# Editing an antibody Fv against a Lactobacillaceae acetyltransferase

Target acetyltransferase: MTFTYEPGLITYVIDGEVMAKIVFPANEDGTVWDITHTVVHSSLRGQGIANALLEEVVQLAIEADVKLKPTCVFAEKIFARTPAYQALQVTE

Starting Fv, numbered sequentially along each chain: VH: QVQLQESGPGLVKPSETLSLTCAVSGYSISGKRLWGWIRQPPGKGLEWIGSILPGVFTNYNPSLKSRVTISVDTSKNQFSLKLSSVTAADTAVYYCAGWNRRLKQFDNWGQGTLVTVSS VL: QSVLTQPPSVSAAPGQKVTISCSGSSSNIGKRGVSWYQQLPGTAPKLLIYDNSKRPSGIPDRFSGSKSGTSATLGITGLQTGDEADYYCGTRQPGIRWVFGGGTKLEIK

Here is the predicted structure of the unmutated complex.
Amino acid sequence: MTFTYEPGLITYVIDGEVMAKIVFPANEDGTVWDITHTVVHSSLRGQGIANALLEEVVQLAIEADVKLKPTCVFAEKIFARTPAYQALQVTE
Amino acid sequence: QVQLQESGPGLVKPSETLSLTCAVSGYSISGKRLWGWIRQPPGKGLEWIGSILPGVFTNYNPSLKSRVTISVDTSKNQFSLKLSSVTAADTAVYYCAGWNRRLKQFDNWGQGTLVTVSS
Amino acid sequence: QSVLTQPPSVSAAPGQKVTISCSGSSSNIGKRGVSWYQQLPGTAPKLLIYDNSKRPSGIPDRFSGSKSGTSATLGITGLQTGDEADYYCGTRQPGIRWVFGGGTKLEIK
Repeated sequence: MTFTYEPGLITYVIDGEVMAKIVFPANEDGTVWDITHTVVHSSLRGQGIANALLEEVVQLAIEADVKLKPTCVFAEKIFARTPAYQALQVTE
Repeated sequence: QVQLQESGPGLVKPSETLSLTCAVSGYSISGKRLWGWIRQPPGKGLEWIGSILPGVFTNYNPSLKSRVTISVDTSKNQFSLKLSSVTAADTAVYYCAGWNRRLKQFDNWGQGTLVTVSS
Repeated sequence: QSVLTQPPSVSAAPGQKVTISCSGSSSNIGKRGVSWYQQLPGTAPKLLIYDNSKRPSGIPDRFSGSKSGTSATLGITGLQTGDEADYYCGTRQPGIRWVFGGGTKLEIK
């Protein structure tokens, strides 16, 4: 899959149309990324796009040495069953 | 195979800006891979300067943050280091390096280039 | 001073074993994976060990790593004259990101 990247945002674009996105704004000092939205176009449901977006955020967080807050419902569910992701979860 | 090569002036005067470029071959830097700069003063240990994931984030060593800029030129497949207001303490061998996601570590290093800060 | 503390030097004879220590803190080695690098004279550092004890492809198993608490250890067995080099530990440190030890010079008698 080919993703487009901006600070706090990854999009999946097909033929110039945004078909999925994951939003993860940083806190004030840049130590925590808050995963607030995971959105997939209905035509792409069931193809693992949301999981691929989340995995990429996890890899970026490792590279940036930041913690993650799984605020959106999708991210919360996946973190709850994924020990490797929980290692990056902010404790509070 | 990914290869990295540092280039730039080997001599910089005090108070000026040190400027280095890392040429990357065998991999497009527009691909999402973390790139870093590390330096080593003569006879001393390694010091991480900073890292960049093009278009996503840049992190700097806090001790250098006020003087350092790392940037990317995708048209030349290069990334660069600028360190302003140098002193003799900035004399070092400067390495560029690439991150390996599987190893979660910098595993691909350039050969290094010595930069001497002297009048 | 380095955030990670290593002995300045160690020495041993060919064929022997040596260990090199790396002391850190609960915020770095205590929570993060440790890497080790070999730097032969006049060359760039080469990754020997990552994630405490794992070897990249091409690194012989006579190089080993371990971690206990806030300390890490590089072990080298069957020492060869070509092992004479500087060895650095590295890890992550909150706020600083990437930190390296001060290095240990291995001398082969």

All structures are computed, and each edit's effect is inferred from a model's rating of the interface, not from measurement.

## Round 1: heavy Trp99Asn + light Arg97Lys

This pair brings a large predicted loss against the starting design, which remains the template. Heavy Trp99 in CDR-H3 packs against target Glu63, while light Arg97 in CDR-L3 only grazes target Gly30, Ala64 and Asp65. The variant cannot be placed reliably, so its contacts are unknown and neither edit can be singled out.

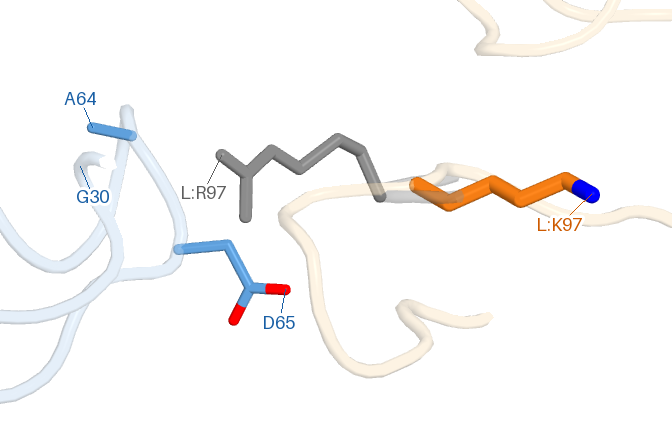
Light Arg97Lys, overlaid on the template's pose near target Gly30, Ala64 and Asp65, with the old side chain gray, the new one orange and the target blue. Here and below, any dashes link polar atoms that lie close in one sampled model; the text goes by what most predictions agree on, which may be fewer bonds.

## Round 2: heavy Trp99Tyr

Heavy Trp99Tyr ranks far lower than the template. Tyrosine keeps an aromatic ring, yet the model again finds no dependable binding position. The larger indole may be needed to cover target Glu63 or to support the heavy loop, which would also fit round 1.

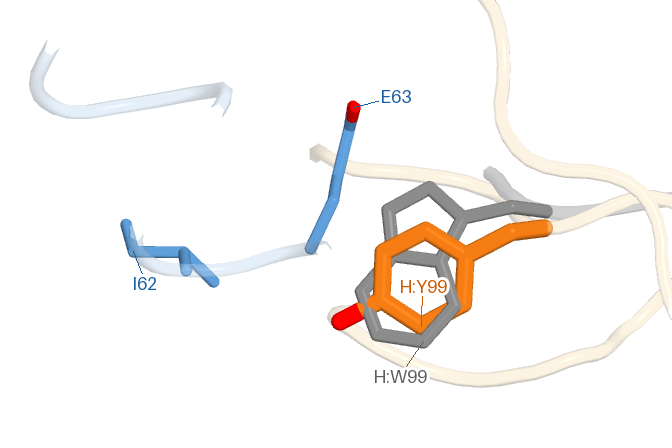
Heavy Trp99Tyr, overlaid on the template's pose beside target Ile62 and Glu63.

## Round 3: heavy Leu53Val + heavy Gly55Ile

Together these CDR-H2 edits are predicted to be harmful. Heavy Leu53 rests on target Leu60, and heavy Gly55 lightly touches target Tyr5, Glu6 and Pro7. Valine shortens the hydrophobic reach and isoleucine restricts a flexible backbone. Either could matter, but the variant's placement is too uncertain to tell.

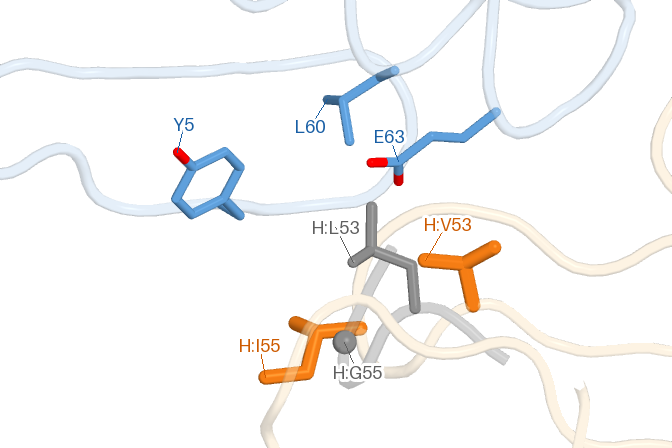
Heavy Leu53Val and Gly55Ile with target Tyr5, Leu60 and Glu63.

## Round 4: light Gly95Asn

Light Gly95Asn scores below the template. Neither residue keeps steady contact with the target from this CDR-L3 position, so the contacts leave the loss unexplained.

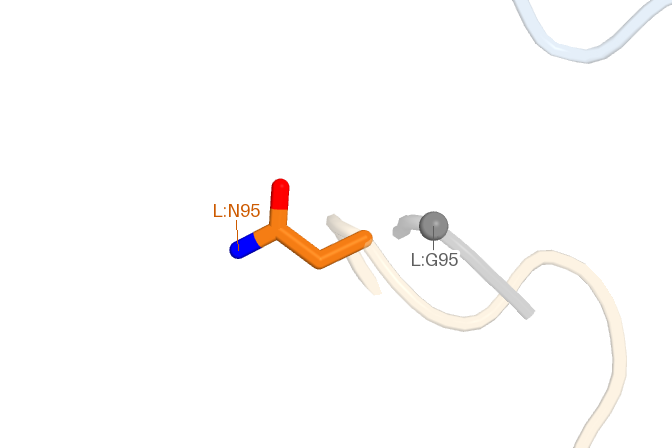
Light Gly95Asn, with no target residue near enough to draw.

## Round 5: heavy Leu53Ile + heavy Arg101His + heavy Lys104Leu

The combination is predicted to be strongly deleterious. In the template, heavy Arg101 in CDR-H3 forms salt bridges with target Glu56 and Glu63 and packs on target Gln59 and Glu63. Heavy Lys104 and Leu53 lie against target Ile62 and Leu60, respectively.

Histidine is shorter than arginine and mostly uncharged, a plausible handicap against this acidic helix. With three edits and no trustworthy structure, that remains an inference.

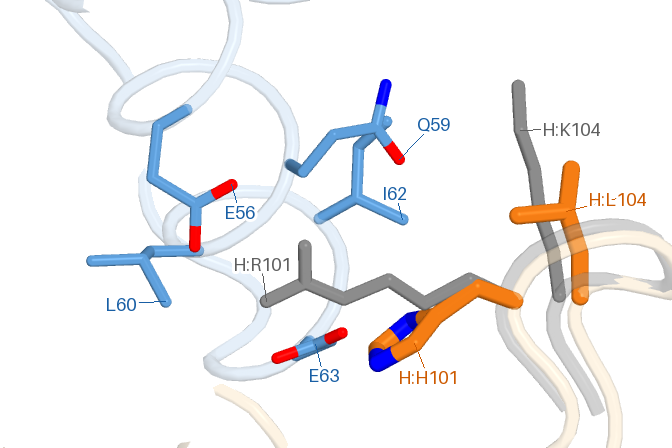
Heavy Arg101His and Lys104Leu, overlaid on the template's pose along target Glu56, Gln59, Leu60, Ile62 and Glu63.

## Round 6: heavy Phe57Leu + heavy Asn59Tyr + light Arg32Gly

These edits give a large predicted loss. All three replace contacting residues. In CDR-H2, heavy Phe57 packs on target Trp33, Glu63 and Ala64, and heavy Asn59 hydrogen-bonds to the backbone of target Ala64. Light Arg32 in CDR-L1 pairs with target Asp65, although it also sits near the like charge of target Lys67.

Glycine cannot supply that salt bridge, but the variant has no settled position and the loss cannot be divided among the edits.

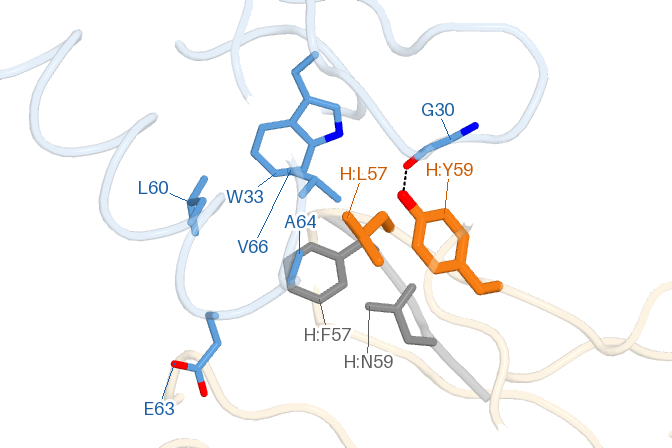
Heavy Phe57Leu and Asn59Tyr near target Trp33, Glu63 and Ala64.

## Round 7: heavy Gly31Pro

Heavy Gly31Pro is a predicted gain and becomes the template. Glycine makes no steady contact from CDR-H1, whereas proline packs against Tyr5 on a target strand. Proline's ring suits an aromatic partner and may also stiffen the loop.

The whole Fv shifts too. Heavy Gly55 gains a backbone hydrogen bond with target Glu6, and heavy Val56 reaches target Phe24 and Trp33. Heavy Lys32 stops packing on target Tyr5, and heavy Phe57 leaves target Glu63 and Ala64. The benefit may come from this rearrangement as much as from the new ring.

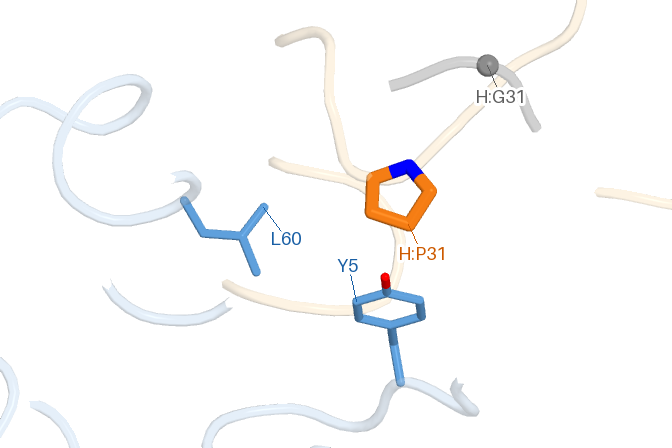
Heavy Gly31Pro with target Tyr5 and Leu60, the old binder overlaid on the new pose.

## Round 8: heavy Leu53Ile

Alone, heavy Leu53Ile is predicted to be neutral and is not kept. Leucine now only brushes target Leu60, Glu63 and Ala64. Isoleucine packs on target Ala64, but heavy Val56 loses target Phe24 and Trp33, perhaps an even trade. This points toward the other two edits in round 5, although the template has since changed.

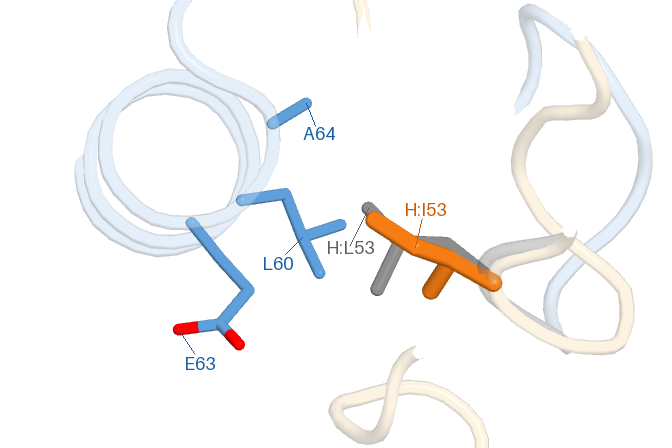
Heavy Leu53Ile facing target Leu60, Glu63 and Ala64.

## Round 9: light Ile96Met

Light Ile96Met ranks higher and is carried forward. Both residues pack on target Ala64 and form a backbone-to-backbone hydrogen bond with it. Flexible methionine may fit more easily against this end of the helix than β-branched isoleucine, but the contacts show no difference that explains the gain.

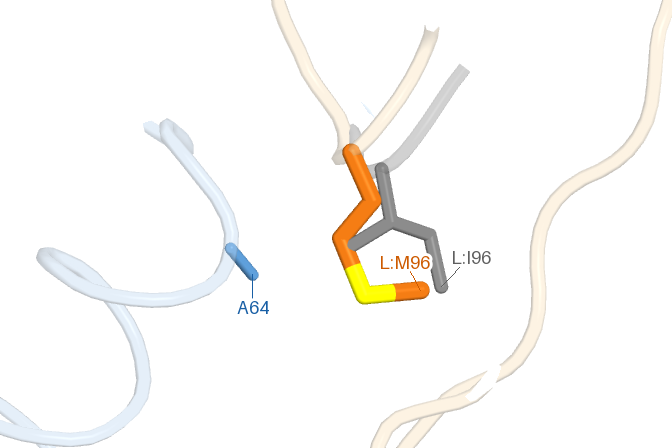
Light Ile96Met against target Ala64.

## Round 10: heavy Lys32Arg + heavy Lys104Arg + light Gly95Asn

This set scores far below the template. Before the edits, heavy Lys32 forms a salt bridge with target Glu56, heavy Lys104 has no steady partner, and light Gly95 now makes backbone hydrogen bonds with target Ala64 and Asp65. Both heavy edits preserve charge, yet the model cannot dock the variant with confidence. The cause is unresolved.

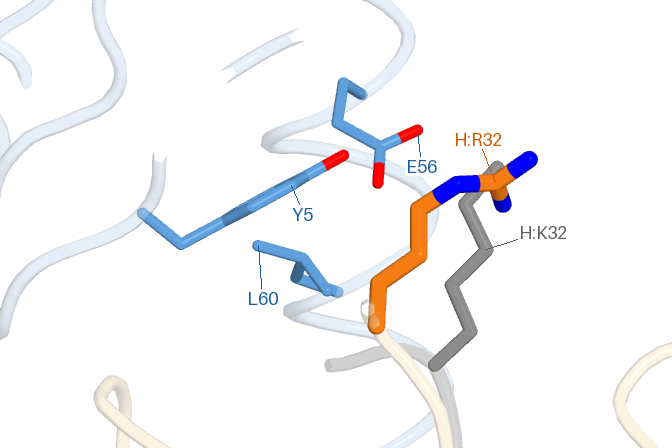
Heavy Lys32Arg near target Tyr5, Glu56 and Leu60.

## Round 11: heavy Phe57Ala + heavy Leu103Ile

The pair is predicted to be helpful and joins the template. Heavy Phe57 packs on target Ala26, Gly30 and Trp33, while alanine just skims target Trp33. Heavy position 103 in CDR-H3 has no steady contact before or after. Elsewhere, heavy Leu53 gains packing on target Glu63 and heavy Val56 loses target Phe24.

Removing the ring may let CDR-H2 settle against the helix, though neither edit is tested alone. The prediction evidently does not depend on the phenylalanine's contacts.

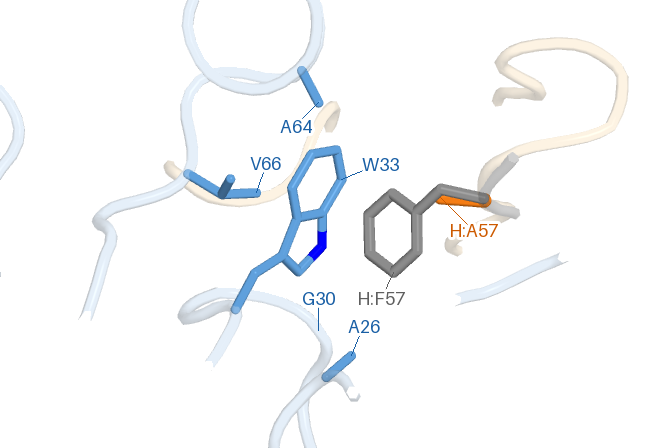
Heavy Phe57Ala among target Ala26, Gly30, Trp33, Ala64 and Val66.

## Round 12: heavy Gly55Lys

Heavy Gly55Lys ranks level with the template, so glycine stays. Lysine turns a glancing approach to target Tyr5, Glu6 and Pro7 into packing on target Tyr5, while heavy Leu53 loses its packing on target Glu63. The position appears to have room for a flexible side chain, with no net reward.

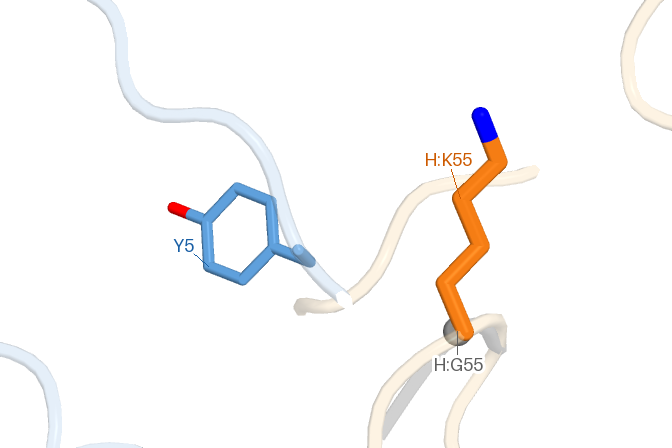
Heavy Gly55Lys beside target Tyr5.

## Round 13: heavy Leu53Arg + light Arg92Trp

A large predicted loss follows these two edits. Heavy Leu53 packs on target Leu60 and Glu63. Light Arg92 in CDR-L3 hydrogen-bonds to the backbone of target Glu63 and lies against target Asp65. One edit puts charge beside a hydrophobic residue and the other removes charge beside an acid. Either could be costly, and no reliable complex emerges to separate them.

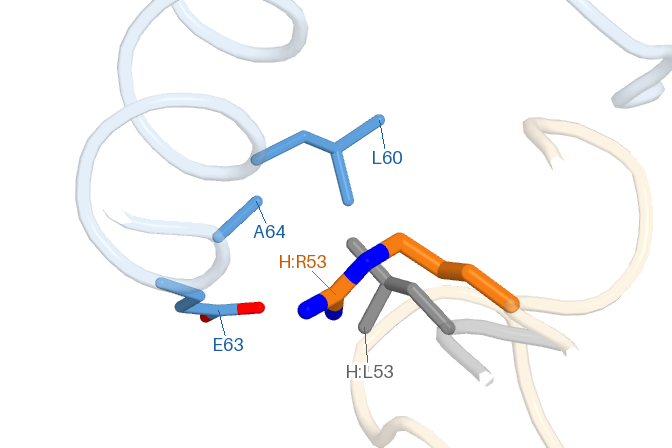
Heavy Leu53Arg facing target Leu60, Glu63 and Ala64.

## Round 14: light Arg97Gln

Light Arg97Gln is predicted to be very harmful. Arginine has only marginal contact with target Thr31 and glutamine has no steady contact, too small a change to explain the loss. Arginine may support the loop or complement the acidic surface from a distance. Lysine keeps the charge in round 1, but the accompanying heavy Trp99Asn obscures that comparison.

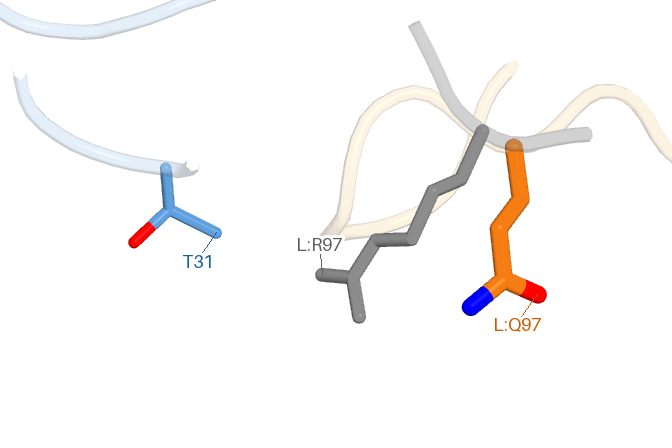
Light Arg97Gln near target Thr31.

## Round 15: heavy Pro31Gly

Reverting with heavy Pro31Gly is predicted to be harmless, and the template keeps proline. Glycine loses the contact with target Tyr5. Heavy Lys32 then packs on target Tyr5 and Leu60, giving up its salt bridge with target Glu56. The neighbor seems to compensate, so proline's advantage in round 7 appears to depend on the surrounding design.

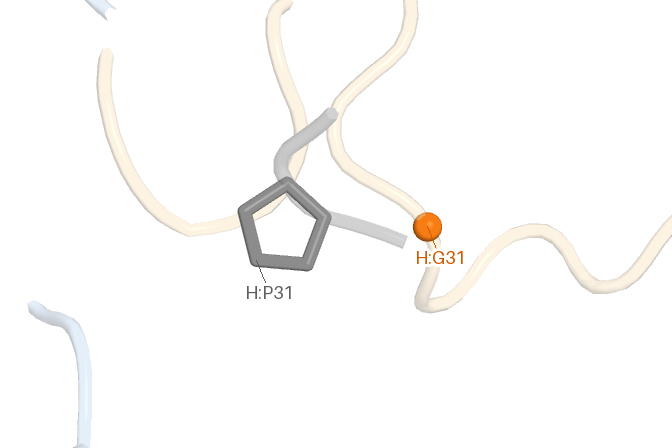
Heavy Pro31Gly, with the old binder overlaid on the new pose and no target residue within drawing range.

## Round 16: heavy Lys32Arg + light Gly95Asn + light Trp98Ala

These edits are predicted to be beneficial and form the new template. Heavy Arg32 retains lysine's salt bridge with target Glu56. Light Gly95 has only a backbone hydrogen bond with target Asp65. Asparagine keeps it, adds another with target Ala64, bonds to the backbone of target Asp29 and packs on target Gly30 and Thr31.

Light position 98 in CDR-L3 has no steady contact as either residue. Heavy Leu34 gains packing on target Glu63, while heavy Asn59 and light Arg92 lose hydrogen bonds to the backbones of target Asp29 and Glu63, respectively.

Light Gly95Asn ranks lower alone in round 4, and far lower with heavy Lys32Arg and Lys104Arg in round 10. Removing light Trp98 may let the loop position the asparagine, but this variant also keeps heavy Lys104 and carries the round 11 edits. The gain belongs to the combination.

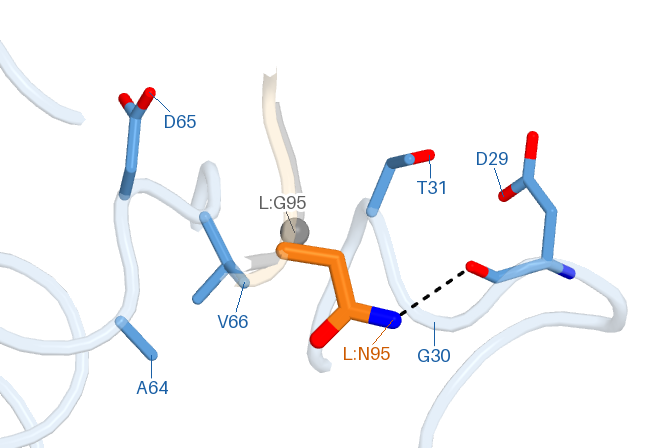
Light Gly95Asn with target Asp29, Gly30, Thr31, Ala64, Asp65 and Val66.

## The final design

The round 16 design is the best overall, ranking far higher than the start with a confidently predicted interface. It carries heavy Gly31Pro + Lys32Arg + Phe57Ala + Leu103Ile and light Gly95Asn + Ile96Met + Trp98Ala.

Final Fv: VH: QVQLQESGPGLVKPSETLSLTCAVSGYSISPRRLWGWIRQPPGKGLEWIGSILPGVATNYNPSLKSRVTISVDTSKNQFSLKLSSVTAADTAVYYCAGWNRRIKQFDNWGQGTLVTVSS VL: QSVLTQPPSVSAAPGQKVTISCSGSSSNIGKRGVSWYQQLPGTAPKLLIYDNSKRPSGIPDRFSGSKSGTSATLGITGLQTGDEADYYCGTRQPNMRAVFGGGTKLEIK

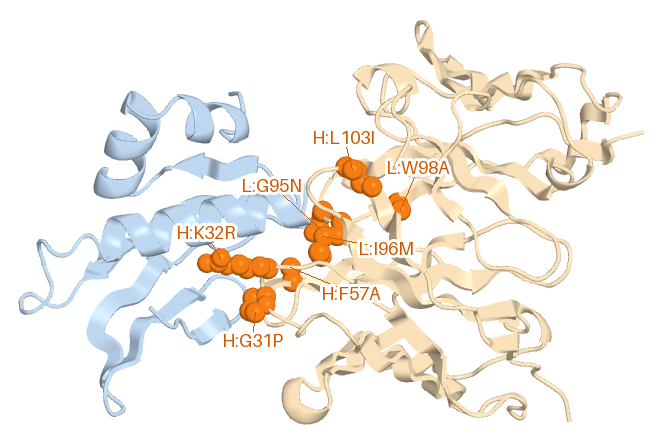
The final complex, with the target pale blue, the binder pale orange and side chains that differ from the start as orange spheres.

## What the target wants

The predictions favor positive side chains facing the target's acids: heavy Arg32 at Glu56, heavy Arg101 at Glu63, and light Arg32 and Arg92 at Asp65. Target Tyr5, Trp33 and Leu60 suit compact nonpolar partners, supplied by heavy Pro31, Leu53 and Val56, while heavy Leu34 covers target Glu63. Isoleucine at heavy 53 is predicted to be tolerated, and heavy 57 needs no ring.

The modelled interface also relies on the target's backbone. Heavy Gly55 bonds to target Glu6, and light Asn95 and Met96 engage target Ala64, with the asparagine also reaching target Asp29 and Asp65. Methionine is preferred to isoleucine at light 96, whereas asparagine at light 95 is favored only within the final combination.

The clearest edits to avoid are heavy Trp99Tyr and light Arg97Gln. Each gives a large predicted loss alone, although neither original residue is among the final design's main contacts. Removing heavy Arg101, light Arg32 or light Arg92, or placing charge at heavy 53, also looks risky, though that evidence comes only from combined edits.